Binding a Mixed Aromatic and Charged Surface on a Nucleotidyltransferase Domain

How can a small protein cover exposed aromatic rings while also satisfying the charged groups beside them? Rings favor nonpolar company, whereas charges and backbone amides need polar partners if they are to give up water. That is the problem posed by this site on a polymerase beta nucleotidyltransferase domain-containing protein, approached here with a 93-residue minibinder. Every structure and binding outcome below is a computed prediction, with no experimental affinity measurement behind it.

Target sequence: MDKNEILSYLKKHKNELKKKYKISQIVLFGSYAKEKANKQSDIDIAVKTPISDYFKLYELKEELEKAFQASVDIVRIRDHMNHSLKKHIFKDGINV

Starting binder sequence: MSFREMAARILARVIERFGEGEGISPEEFAEQMEDKFRLALAARRRGMSDEEVIEELAEAALKVVGFMYRRIDEDEARELLREALREILRELQ

In silico complex, binder last:
């Protein structure tokens, strides 16, 4: 899948995903957002959620991997997260 | 040995092999794993084999470890987790 197909899926299912996982923000970032991805690249998705149960967040990862037929990396948006990672998400990412 | 100590030992092995993680703190790792330890060790007391306990806990820990690292060799991490858990269970006997 390419950037536009990923964004289309996320936008189409946005309300369902937000409700199921209590997500307030979804950002596509990394190589797919920059259109520099190859077959070995992970689809990098950042989410903001009050959910602290990482097994629930793993369910989100599995759901998106099934939908995209590709490896997905879920990053939880936090105020004190790594500075470089924060730049990749908020400077270079695409808010859904 | 407490559930927090078990989680700390597993995390120390993971950090030694893969370095510092990001995305979650060591305290968050321990919090995620405490209930898993409680349930698995209770099942062990009721007759679940050590190998089944190790497999359940290793798979649970691997899911959490995936949030600590952007990219990790899952097969290597799984085997490391199994080894750490075997050592922990032997000390509980």
């Amino acid at each position: 899948m390419d950037k536009n197909e990923i964004l289309s899926y996320l936008k189409k299912h946005k309300n369902e995903l937000k409700k199921k996982y209590k997500i307030s923000q979804i950002v596509l970032f990394g190589s797919y957002a920059k259109e520099k991805a190859n077959k070995q690249s992970d689809i990098d998705i950042a989410v903001k959620t009050p959910i602290s149960d990482y097994f629930k967040l793993y369910e989100l990862k599995e759901e998106l991997e099934k939908a995209f037929q590709a490896s997905v990396d879920i990053v939880r948006i936090r105020d004190h997260m790594n500075h470089s990672l924060k730049k990749h998400i908020f400077k270079d990412g695409i808010n859904v | 040995m407490s559930f927090r100590e078990m989680a700390a030992r597993i995390l120390a092995r993971v950090i030694e092999r893969f370095g510092e993680g990001e995305g979650i703190s060591p305290e968050e790792f321990a919090e995620q794993m405490e209930d898993k330890f409680r349930l698995a060790l209770a099942a062990r007391r009721r007759g679940m084999s050590d190998e089944e306990v190790i497999e359940e806990l290793a798979e649970a820990a691997l899911k959490v470890v995936g949030f600590m690292y952007r990219r990790i060799d899952e097969d290597e991490a799984r085997e490391l987790l199994r080894e750490a858990l075997r050592e922990i269970l032997r000390e509980l006997q």

The site includes the target's helical residues Y54, F55, L57, Y58 and L85, its strand residues D44, D73, I74, V75 and R76, and its loop residues F29, S52, D53, R78 and N82. Each variant makes one swap in the binder and is compared with the best design so far, initially the starting sequence.

Problem: Is predicted binding gained or reduced with G23A, in a binder loop?

Solution: Neither; it's about the same. G23 hydrogen-bonds through its backbone to target R78, whereas alanine only grazes that residue. The bond seems to contribute little, and the swap is not kept.

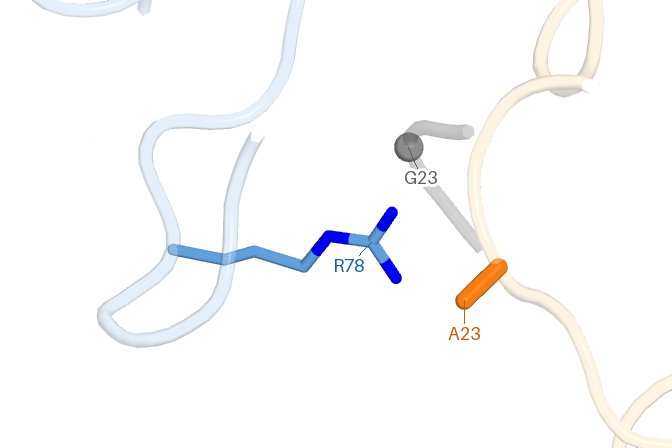
G23A near target R78, with the old binder laid onto the new pose; in the close-ups the old side chain is gray, the new one orange and target residues blue. These views use one predicted model apiece and draw its polar contacts as dashes; the description keeps to bonds found in a majority of the models.

Problem: In what direction, if any, would K36D, in the binder's second helix, move predicted binding?

Solution: Sharply downward. K36 lies against target F55, and with aspartate the model finds no reliable placement for the binder. Lysine's long hydrocarbon stem can cover a ring, a job for which a short carboxylate is probably ill suited.

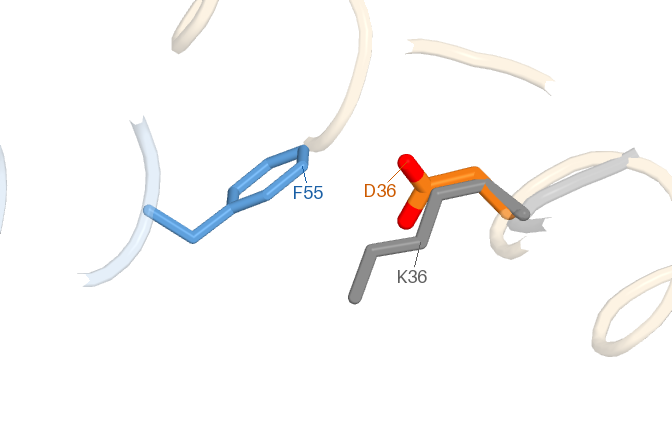
K36D beside target F55, with the variant laid onto the earlier design's pose.

Problem: Is predicted binding better after Q32V, also in the second helix, or not?

Solution: Not. It's far worse. Q32 hydrogen-bonds to the backbone of target S52 and Y54 and rests against Y54, while the valine variant has no dependable bound arrangement. Valine's side chain cannot form hydrogen bonds, so it may leave that backbone without a partner.

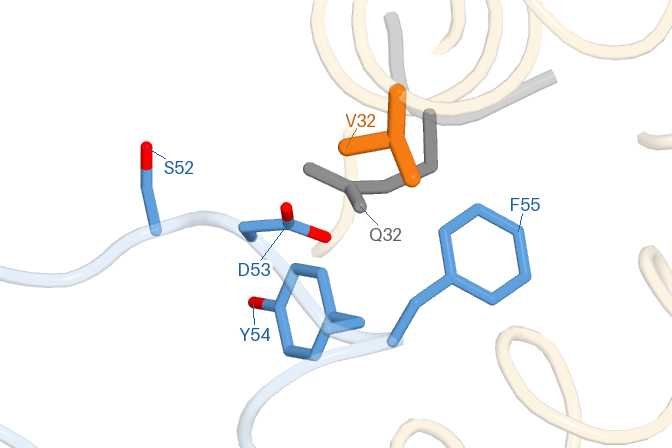
Q32V with target S52, D53, Y54 and F55.

Problem: Is predicted binding lost with R71L, in the loop after the binder's third helix?

Solution: Yes, it declines. Neither arginine nor leucine touches the target consistently, so direct contacts do not explain the result. Removing a positive charge near the target's aspartates is one possible cause.

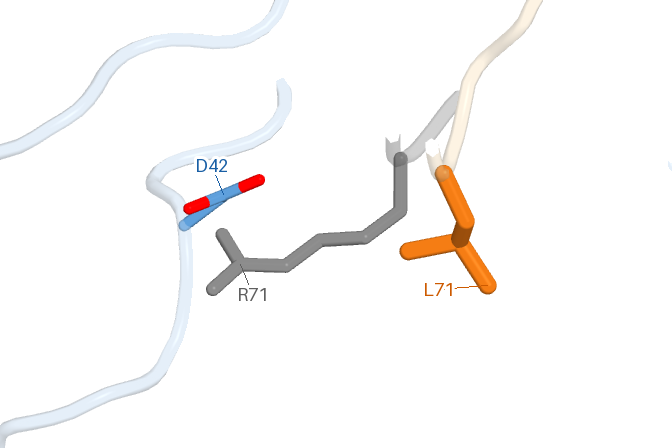
R71L with target D42.

Problem: Is predicted binding gained or reduced with F67N, in the third helix?

Solution: Greatly reduced. F67 nestles among target Y54, L57, Y58 and I74, and with asparagine the binder's position becomes uncertain. A small polar amide probably cannot replace the ring in this largely nonpolar hollow.

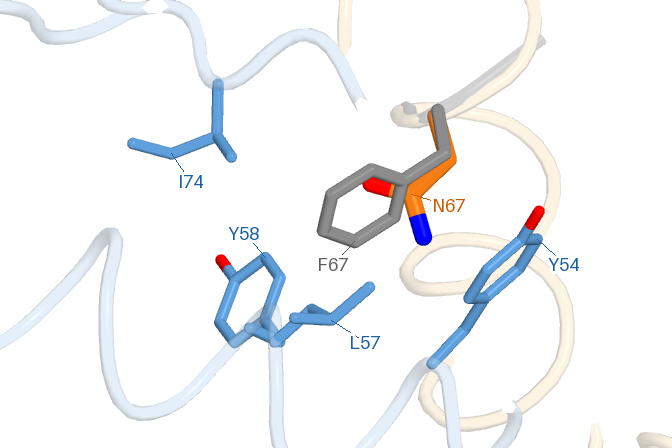
F67N among target Y54, L57, Y58 and I74, with the variant laid onto the earlier design's pose.

Problem: In what direction, if any, would the loop swap I24V move predicted binding?

Solution: Upward. Isoleucine and valine both lean on target Y54, so the contact alone does not reveal why. Valine keeps the branched, nonpolar character with one carbon fewer, perhaps letting the loop settle more comfortably. This variant becomes the best design so far, and V24 is carried forward.

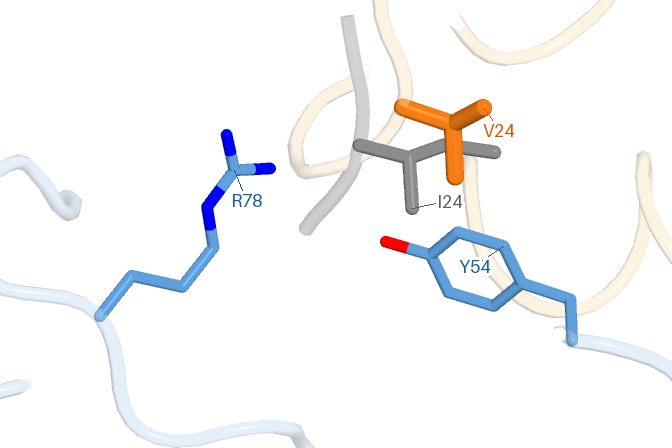
I24V with target Y54 and R78.

Problem: Is predicted binding better after G66E, in the third helix, or not?

Solution: Not. It's worse. Glycine makes no lasting contact with the target, and glutamate only brushes target Y58 and K61. The added charge may be crowded at the interface without earning a steady salt bridge in return.

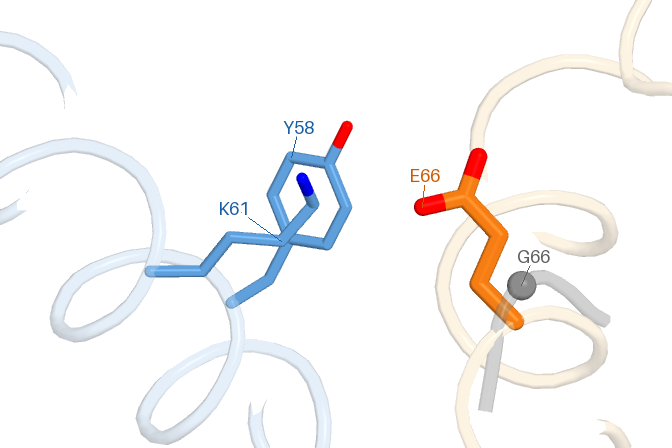
G66E with target Y58 and K61.

Problem: Is predicted binding lost with the loop swap E22D?

Solution: Yes, it declines. E22 rests against target N82, which aspartate scarcely reaches. Since the charge is unchanged, the shorter side chain is the likely cause.

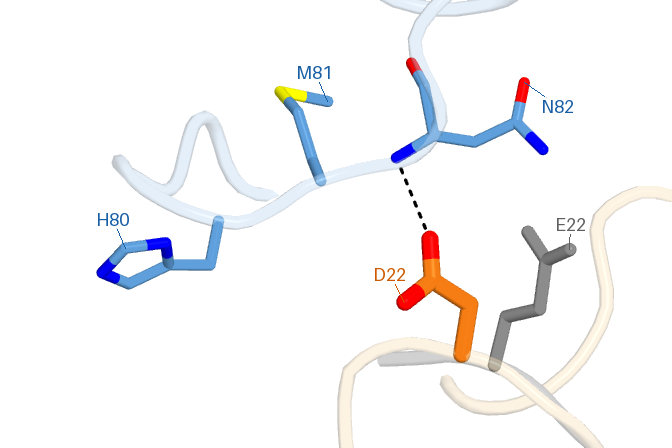
E22D with target H80, M81 and N82.

Problem: Is predicted binding gained or reduced with V64S, in the third helix?

Solution: Reduced, and by a lot. V64 sits against the rings of target Y54 and F55, and serine leaves the model unsure how the proteins meet. Trading valine's methyl groups for a smaller, polar side chain probably opens a gap in the nonpolar packing.

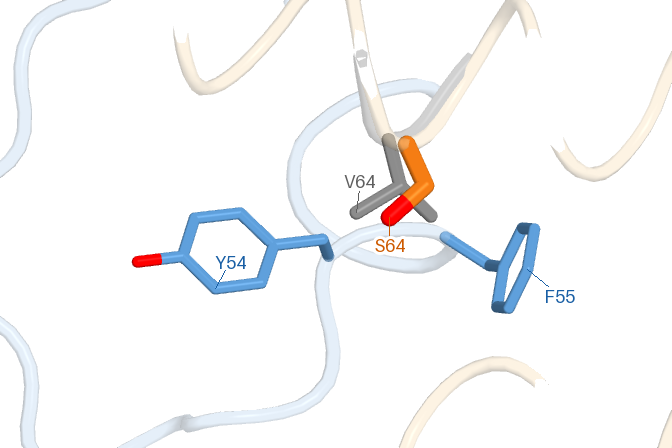
V64S beside target Y54 and F55, with the variant laid onto the earlier design's pose.

Problem: In what direction, if any, would E28H, in the second helix, move predicted binding?

Solution: Steeply downward. In the best design so far, E28 forms salt bridges with target R76 and R78. With histidine, no trustworthy complex emerges. Histidine offers no negative charge, which suggests that this arginine-bearing patch needs an acidic partner.

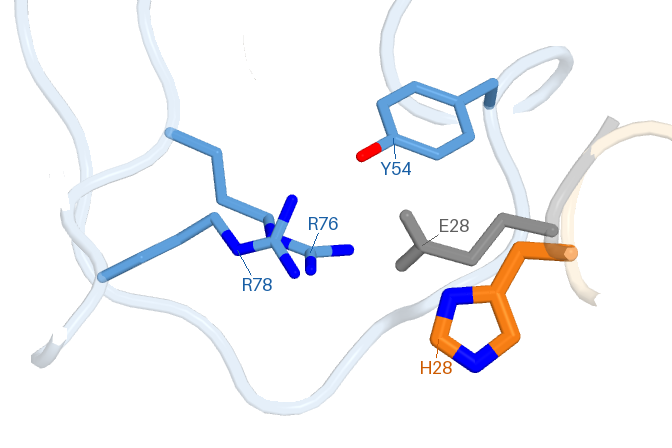
E28H with target Y54, R76 and R78, the variant laid onto the earlier design's pose.

Problem: Is predicted binding better after A60G, in the third helix, or not?

Solution: Not. It's worse. The methyl group of A60 meets target F55, and glycine keeps only a faint contact. Glycine also tends to loosen helices, so both lost packing and added flexibility may contribute.

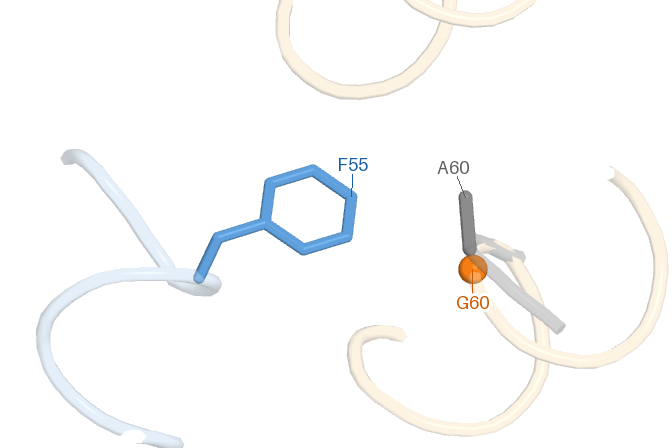
A60G beside target F55.

Problem: Is predicted binding lost with F67Y, in the third helix?

Solution: Yes, it falls a long way. Phenylalanine fits among target Y54, L57, Y58 and I74, but the tyrosine variant cannot be placed with any certainty. The ring is retained, so the added hydroxyl presumably lacks room or a partner. Together with F67N, this suggests that the hollow wants a wholly nonpolar occupant.

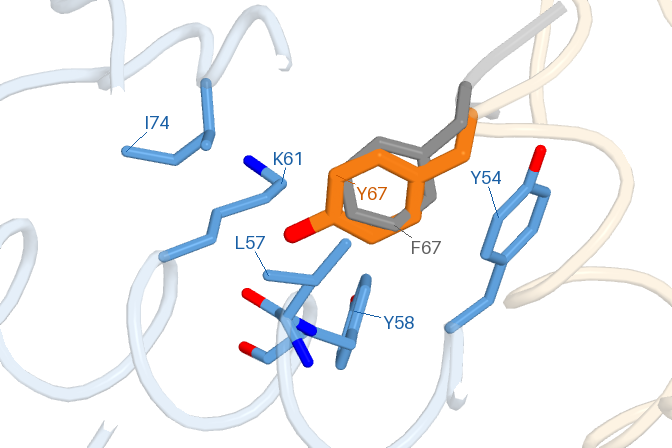
F67Y with target Y54, L57, Y58, K61 and I74.

Problem: Is predicted binding gained or reduced with Q32N, in the second helix?

Solution: Gained, by a large margin. Asparagine keeps glutamine's hydrogen bonds to the backbone of target S52 and Y54 and still lies against Y54, though it no longer leans on target D53. Nearby, binder E22 gains a salt bridge to target R78, while binder G23 and E28 let go of that arginine and E28 comes to rest on Y54.

The shorter amide may draw the helix into a snugger fit. Read alongside Q32V, the result suggests that a compact side chain helps here provided it still forms hydrogen bonds. The best design so far now carries both V24 and N32.

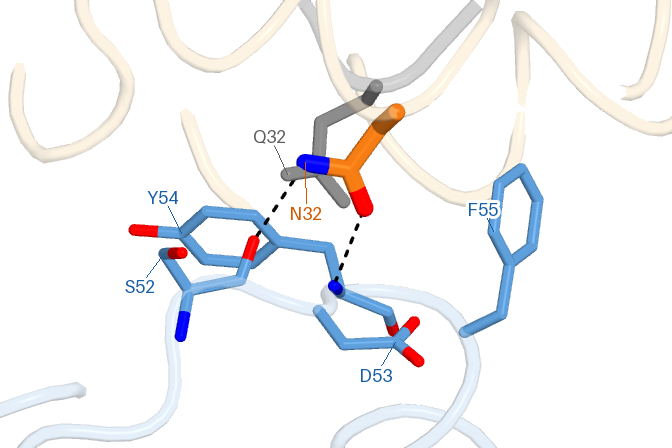
Q32N with target S52, D53, Y54 and F55.

Problem: In what direction, if any, would E79R, in the binder's fourth helix, move predicted binding?

Solution: No direction; it stays roughly put. Neither side chain engages the target, which probably explains why even a charge reversal is tolerated. The swap is not kept.

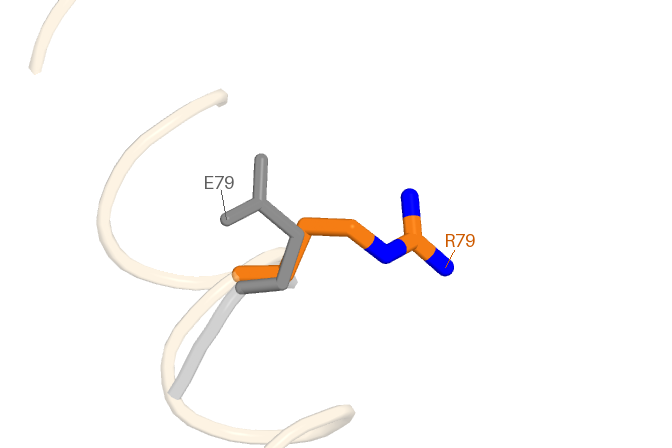
E79R, with no target residue close enough to be drawn.

Problem: Is predicted binding better after K36S, in the second helix, or not?

Solution: Not. It's much worse. Lysine covers target F55, whereas serine hardly meets it, and a new salt bridge from binder R71 to target D42 does not make up the difference. Serine and aspartate are both short and both lack a positive charge, so lysine's reach, its charge or both may matter.

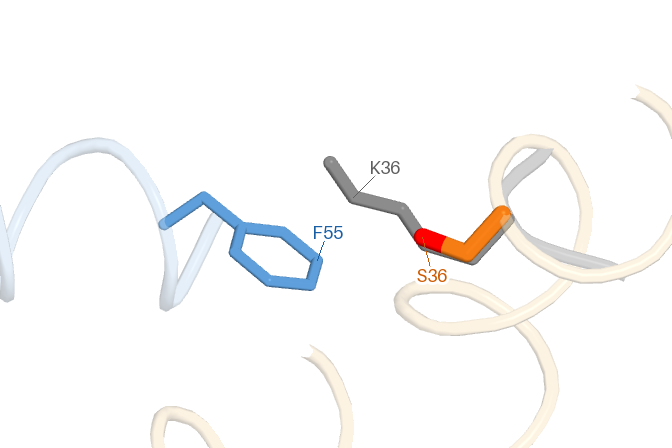
K36S beside target F55.

Problem: Is predicted binding lost with R70Y, in the loop after the third helix?

Solution: Yes, it drops steeply. R70 lies against target F29, V75 and L85 and forms salt bridges with target D44 and D73. Tyrosine touches all of these and hydrogen-bonds to D44, but it cannot balance the aspartates' charge, which is the likely cost. Elsewhere, target R78 returns from binder E22 to binder G23 and E28. Touching the same residues need not mean suiting them chemically.

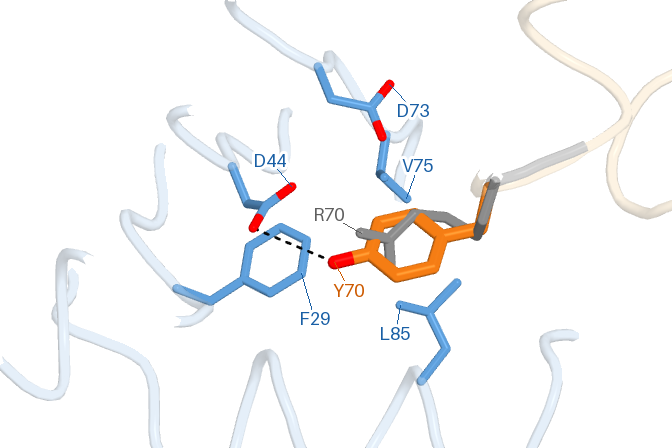
R70Y with target F29, D44, D73, V75 and L85.

Problem: Is predicted binding gained or reduced with V65L, in the third helix?

Solution: Neither; it's essentially unchanged. Neither valine nor leucine holds a contact with the target. Binder E22 loses its salt bridge to target R78 and binder R70 slips off target F29, suggesting that these interactions are not essential. The swap is not kept.

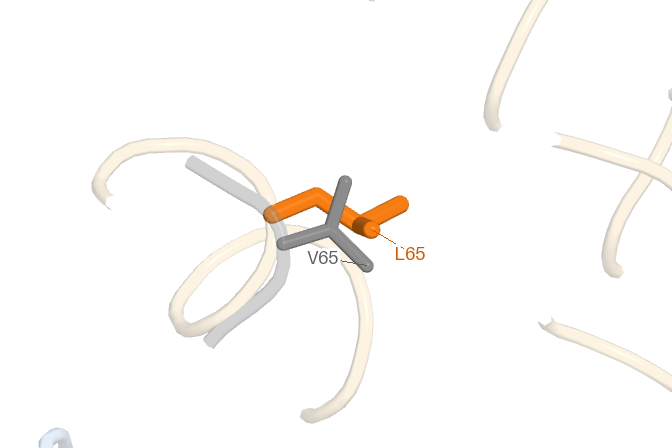
V65L, with no target residue near enough to be shown.

Problem: In what direction, if any, would E56L, in the third helix, move predicted binding?

Solution: It stays about where it was. Leucine, like glutamate, finds no steady partner on the target, and binder R70 again leaves target F29 at no evident cost. Added nonpolar surface seems to offer little when it has nothing to cover, and the swap is not kept.

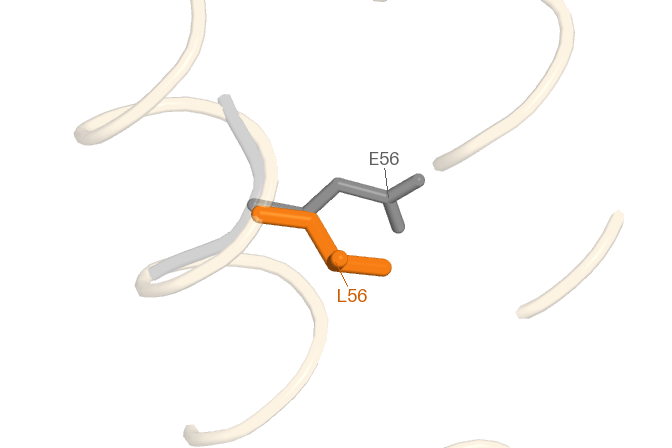
E56L, with no target residue within drawing range.

The best design overall combines I24V and Q32N. It is predicted to bind far better than the starting design, and its interface is modelled with confidence.

Final binder sequence: MSFREMAARILARVIERFGEGEGVSPEEFAENMEDKFRLALAARRRGMSDEEVIEELAEAALKVVGFMYRRIDEDEARELLREALREILRELQ

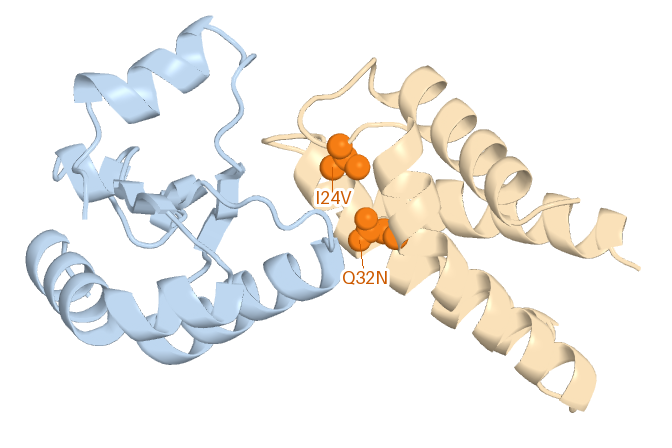
The whole final complex, with the target pale blue, the binder pale orange and the side chains that differ from the start as orange spheres.

What does this target want from a binder? The predictions favor closely fitted nonpolar cover for its aromatic helix. Binder F67 fills the hollow formed by target Y54, L57, Y58 and I74, and binder V64 spans Y54 and F55. Binder A60 and the long K36 cover F55, as does K63, which also meets Y58 but is untested. Beside target Y54, the predictions favor compact side chains of the same chemical family as the originals: valine at binder position 24, and asparagine at 32 to hydrogen-bond with the backbone of target S52 and Y54.

Around that core, they favor complementary charges with enough reach: binder R70 for target D44 and D73, binder E28 for target R76, and binder E22 near target R78 and N82. They argue against polar groups at binder positions 64 and 67, short side chains at 22 and 36, glycine at 60, glutamate at 66, and giving up the amide at 32 or the charges at 28, 70 and 71. The swaps tried at 23, 56, 65 and 79 make little predicted difference.